# Substitutions in a nanobody against a DUF2513 domain-containing protein

The target was a DUF2513 domain-containing protein: MKLQHDCVRDLLLTIEEELPLGKYFSTGSIHEKMQQYSKEDIFYTALKLLEAGYIDATEIKSIGLNDLKIKSLTYFGHLFLDNIRDDRIWVETKSAASKLSGVSLTVLAELASSYVKRKLGLV

The starting nanobody, numbered sequentially, was: EVQLVESGGGLVQPGRSLTLSCAASGFTGGILAGGWYRQAPGKQRELVAAILRIGTEYADSVKGRFTISRDNAKNSIYLQMNSLRPEDTALYYCAALERGSPDLYWGQGTQVTVSS

All structures and binding effects described here were computed, not measured.

## CDR2 and target residues L79 to N83

The first mutant was R53Q. In the binder's CDR2, R53 lay against target L79 and formed a salt bridge with target D82. The modelled interaction got stronger, and the mutant became the running best. Q53 kept the L79 contact and hydrogen-bonded to target D82 and N83, suggesting that a neutral amide, both donor and acceptor, suited this helix better than arginine.

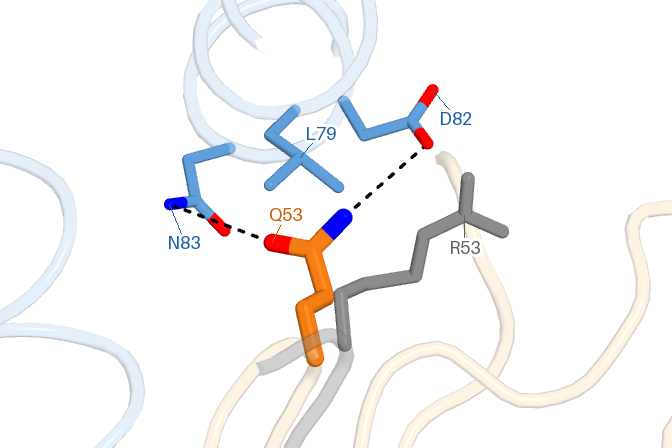
R53Q is shown with the old side chain in gray, the new in orange, and target L79, D82 and N83 in blue. Only one of the repeated predictions is pictured each time, with dashes for its possible hydrogen bonds; some don't hold up in repeat predictions, and the text doesn't count them.

## CDR1 and the CDR3 loop

In A33F/G100E, CDR1 residue A33 had grazed target V116 and L120, and CDR3 residue G100 had grazed target R85 and D86. The pair scored far below the running best and was dropped. No reliable binding pose emerged, so contacts could not show which substitution was responsible.

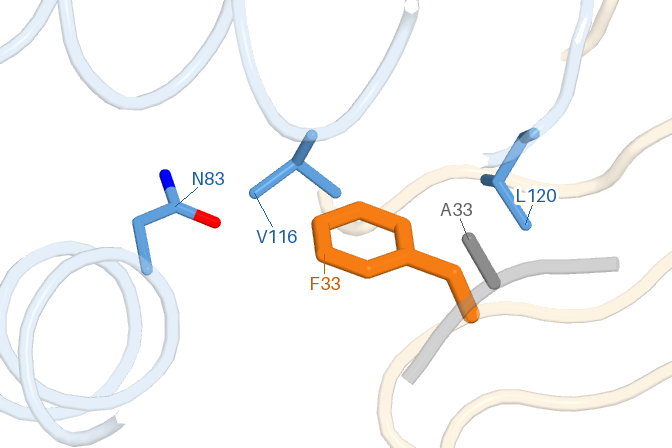
A33F is shown with target N83, V116 and L120.

S101R replaced a CDR3 serine that only brushed target D86. Predicted binding was essentially unchanged, and serine stayed. Arginine made the same marginal contact, apparently gaining nothing from the nearby opposite charge.

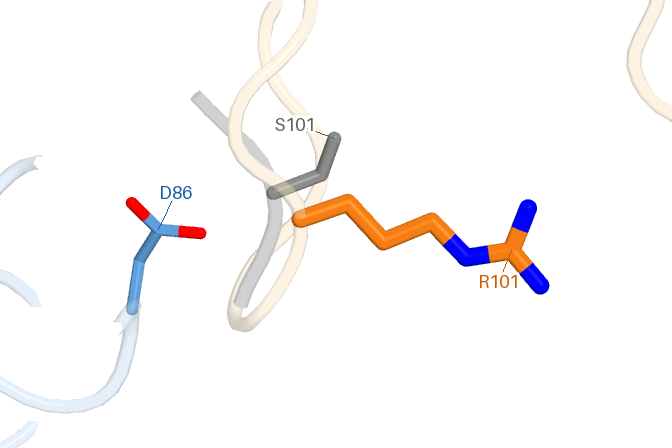
S101R is shown beside target D86.

G100I/L104Y changed two peripheral CDR3 residues, G100 near target R85 and D86, and L104 near target K119 and L120. A large predicted loss ruled it out. The binder could not be placed with confidence. Both mutants lacking G100 fared badly, so the loop may have needed glycine's flexibility, although neither isolated that position.

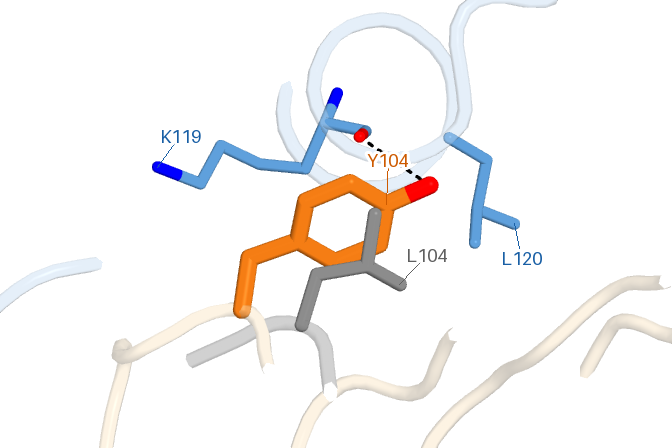
L104Y is shown with target K119 and L120.

## CDR2 and CDR3 around target D82

L97M/R99K altered CDR3, where L97 rested on target V116 and K119 and R99 formed a salt bridge with target D82. It scored above the running best, and both substitutions were kept. M97 and K99 preserved those contacts, while binder I54 gained one with target F76. Flexible methionine or lysine's smaller charged group may have fitted better, but their effects were not separated.

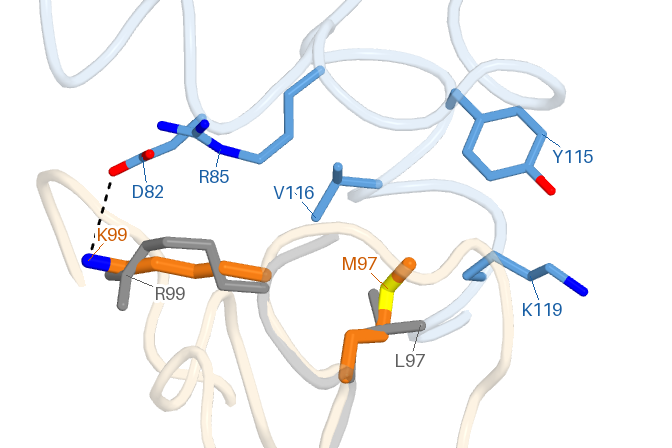
L97M/R99K is shown with target D82, R85, Y115, V116 and K119.

Q53R/K99R restored both arginines. Q53 had touched target L79 and hydrogen-bonded to target D82, the salt-bridge partner of binder K99. The reversal was predicted to impair binding and was discarded. Both arginines paired with D82, but R99 also approached target R85, where repulsion may have contributed.

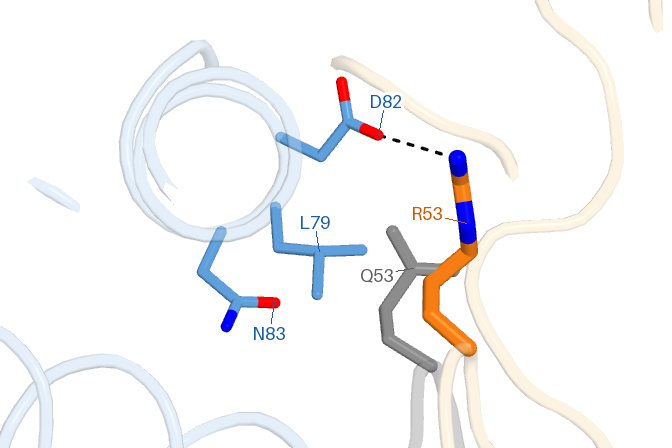
Q53R is shown with target L79, D82 and N83.

In I54L/E98V, CDR2 residue I54 had contacted target F76 and L79, whereas CDR3 residue E98 had no lasting target contact. A predicted gain made this the running best. L54 covered the same hydrophobic patch, and V98 also lacked a steady partner, but binder M97 gained packing and P102 a backbone hydrogen bond with target Y115. CDR3 may have settled differently, though neither substitution could be credited alone.

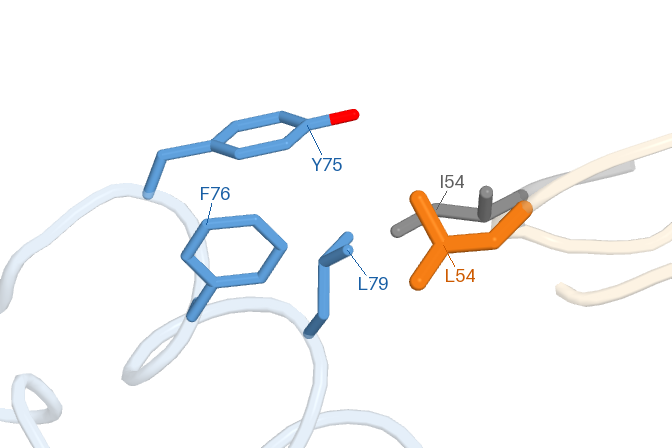
I54L is shown with target Y75, F76 and L79.

## The target's C-terminal helix and tail

L52V/P102Y shortened CDR2 residue L52, which lay on target K117 and L122, and enlarged CDR3 residue P102, which met target D86, R88, I89 and Y115. The mutant scored about level with the running best and was not kept. V52 lost L122, while Y102 made hydrogen bonds with target D86, Y115 and K119. Gains and losses may have cancelled.

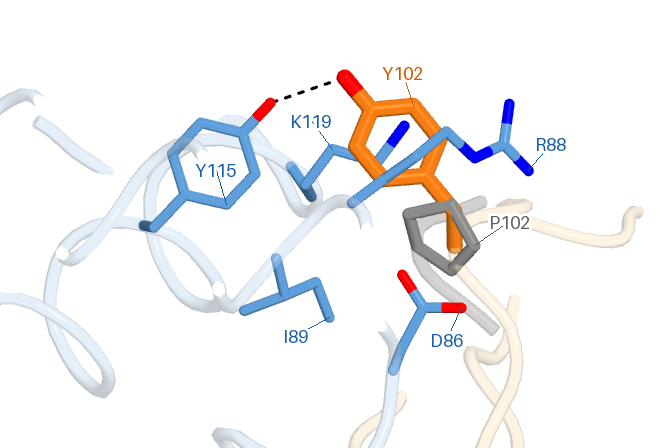
P102Y is shown with target D86, R88, I89, Y115 and K119.

A50Y/L104Y put tyrosines at CDR2 residue A50, which sat against target L122, and at L104, which skimmed target K119 and L120. This was expected to hurt binding badly and was rejected. No dependable pose was found. Crowding was plausible, and L104Y had appeared in an earlier mutant without a pose, but it was never tested alone.

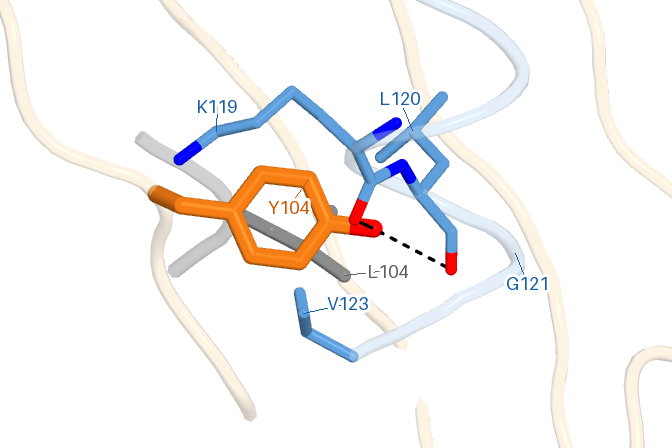
L104Y is shown with target K119, L120, G121 and V123.

## The helix face bearing target L79, D82 and N83

Q53R was next tried alone. In the running best, Q53 contacted target L79 and hydrogen-bonded to its backbone and to target N83. The modelled interaction got much weaker, so glutamine stayed. R53 traded those hydrogen bonds for a salt bridge with target D82, probably a poor exchange because binder K99 already paired with that charge.

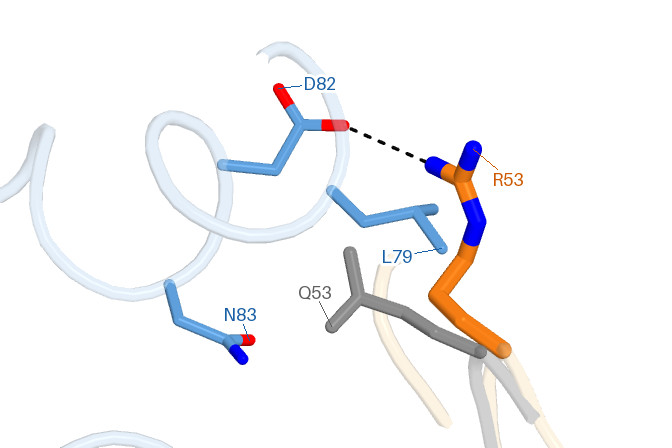
Q53R is shown beside target L79, D82 and N83.

G29F/Q53P replaced the same hydrogen-bonding glutamine along with G29, a CDR1 residue with no persistent target contact. It scored far below the running best and was set aside. F29 found no steady partner, and P53 only grazed target Y75, L79 and N83. Proline's inability to donate hydrogen bonds offered a likely reason, although F29 may have contributed.

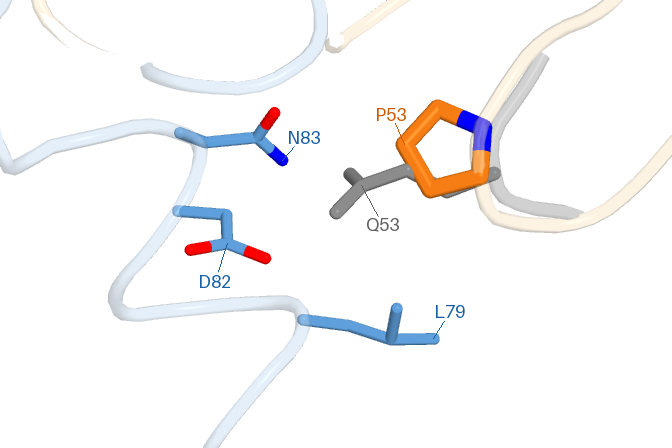
Q53P is shown with target L79, D82 and N83.

In L32Y/L54I, CDR1 residue L32 had leaned on target D82, and L54 on target F76 and L79. The predicted loss was large, and neither substitution was retained. Y32 added contacts with target N83 and V116, including a hydrogen bond to N83, while I54 lost F76. Tyrosine's bulk or isoleucine's branching may have fitted poorly, but the contacts gave no clear explanation.

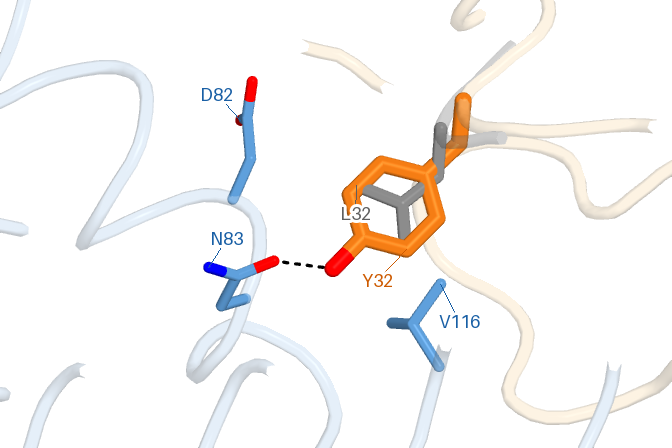
L32Y is shown with target D82, N83 and V116.

L52F/K99A changed the leucine lying on target K117 and L122 and the lysine paired with target D82. It was predicted to impair binding severely and was dropped. F52 kept leucine's partners, whereas A99 scarcely reached D82. The missing salt bridge was the likelier cause, though it was not isolated.

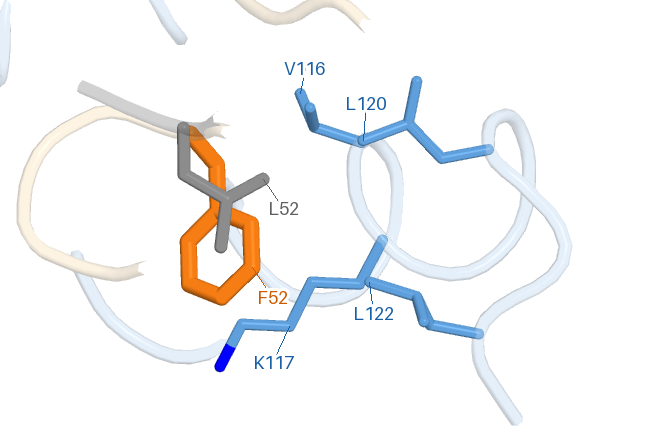
L52F is shown with target V116, K117, L120 and L122.

Q53R/K99R was then repeated on the newer running best, where Q53 hydrogen-bonded to target L79 and N83 and K99 paired with target D82. This time it scored far below, and was again discarded. Both arginines bridged to D82, and R99 also to target E16. That addition apparently could not offset the lost glutamine hydrogen bonds and the closeness of R99 to target R85.

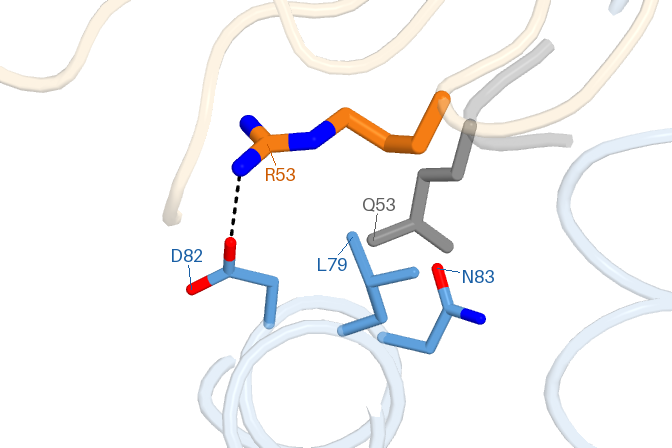
Q53R is shown against target L79, D82 and N83.

## The patches at target Y115 and L122

P102A replaced the CDR3 proline that touched target D86, R88, I89 and Y115 and made a backbone hydrogen bond to Y115. It was predicted to improve binding and became the running best. A102 kept the packing with R88, I89 and Y115 but lost D86 and the hydrogen bond. Contacts did not explain the gain, which may have come from a less constrained backbone.

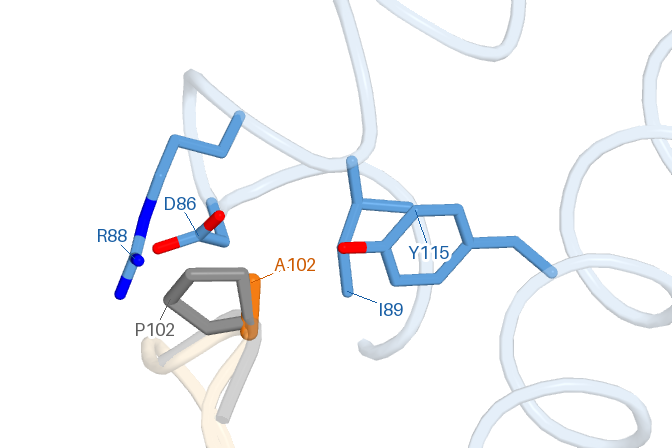
P102A is shown with target D86, R88, I89 and Y115.

A50V enlarged the CDR2 alanine resting on target L122. The modelled interaction hardly changed, and alanine was retained. V50 also reached target L120, and binder L47 met target G121, suggesting room for a little more bulk but no reward for it.

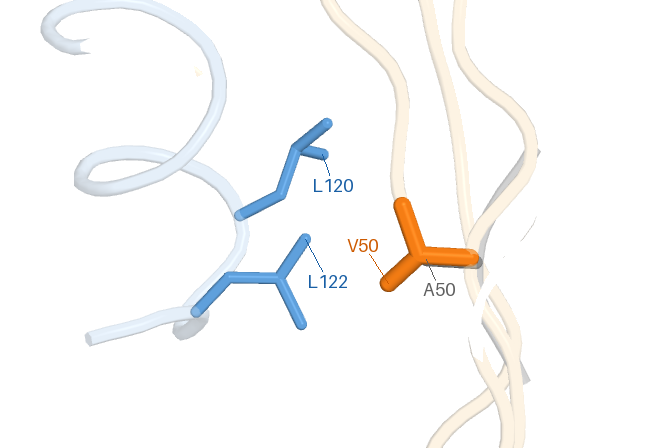
A50V is shown with target L120 and L122.

A102I placed a branched side chain where alanine met target R88, I89 and Y115. A large predicted loss followed, so alanine stayed. I102 had the same partners, but binder Q53 lost its hydrogen bond to the target L79 backbone. Because tyrosine had been tolerated here alongside L52V, branching near the backbone was a likelier problem than size alone.

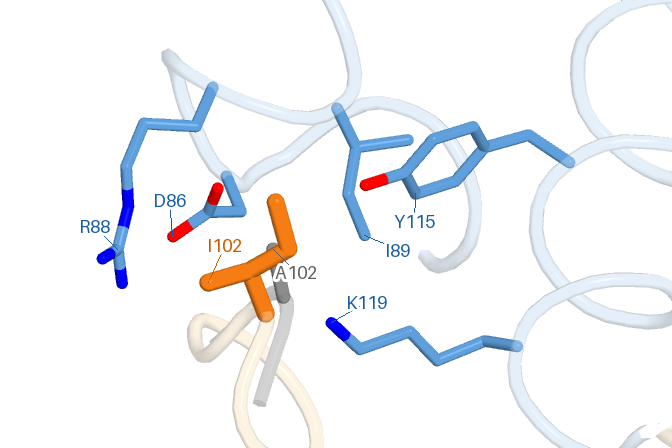
A102I is shown with target D86, R88, I89, Y115 and K119.

## The whole interface

The overall best design carried R53Q/I54L/L97M/E98V/R99K/P102A and scored far above the start, with a confidently predicted interface. Its sequence was: EVQLVESGGGLVQPGRSLTLSCAASGFTGGILAGGWYRQAPGKQRELVAAILQLGTEYADSVKGRFTISRDNAKNSIYLQMNSLRPEDTALYYCAAMVKGSADLYWGQGTQVTVSS

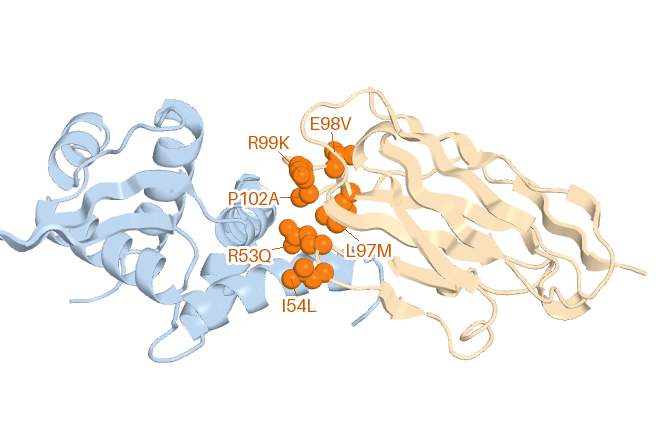
The final complex is shown with the target in pale blue, the binder in pale orange and the substituted side chains as orange spheres.

On the target's L79 to N83 helix face, the predictions favored glutamine at binder position 53, hydrogen-bonding to the L79 backbone and N83. With less direct evidence, they favored lysine at 99 paired with D82, and leucines at 32 and 54 against D82 and L79. Near the target's C terminus, binder M97 lay on V116 and K119, binder Y37 hydrogen-bonded to the L120 backbone, and the nonpolar binder residues L47, A50 and L52 joined E57 around target L122. Alanine was favored at binder position 102, against target R88, I89 and Y115, beside the salt bridge from binder D103 to R88.

The predictions argued most directly against arginine at binder position 53 and isoleucine at 102. Paired substitutions also cautioned against proline at 53, alanine or arginine at 99, replacing G100, and aromatic residues at 32, 33, 50 or 104.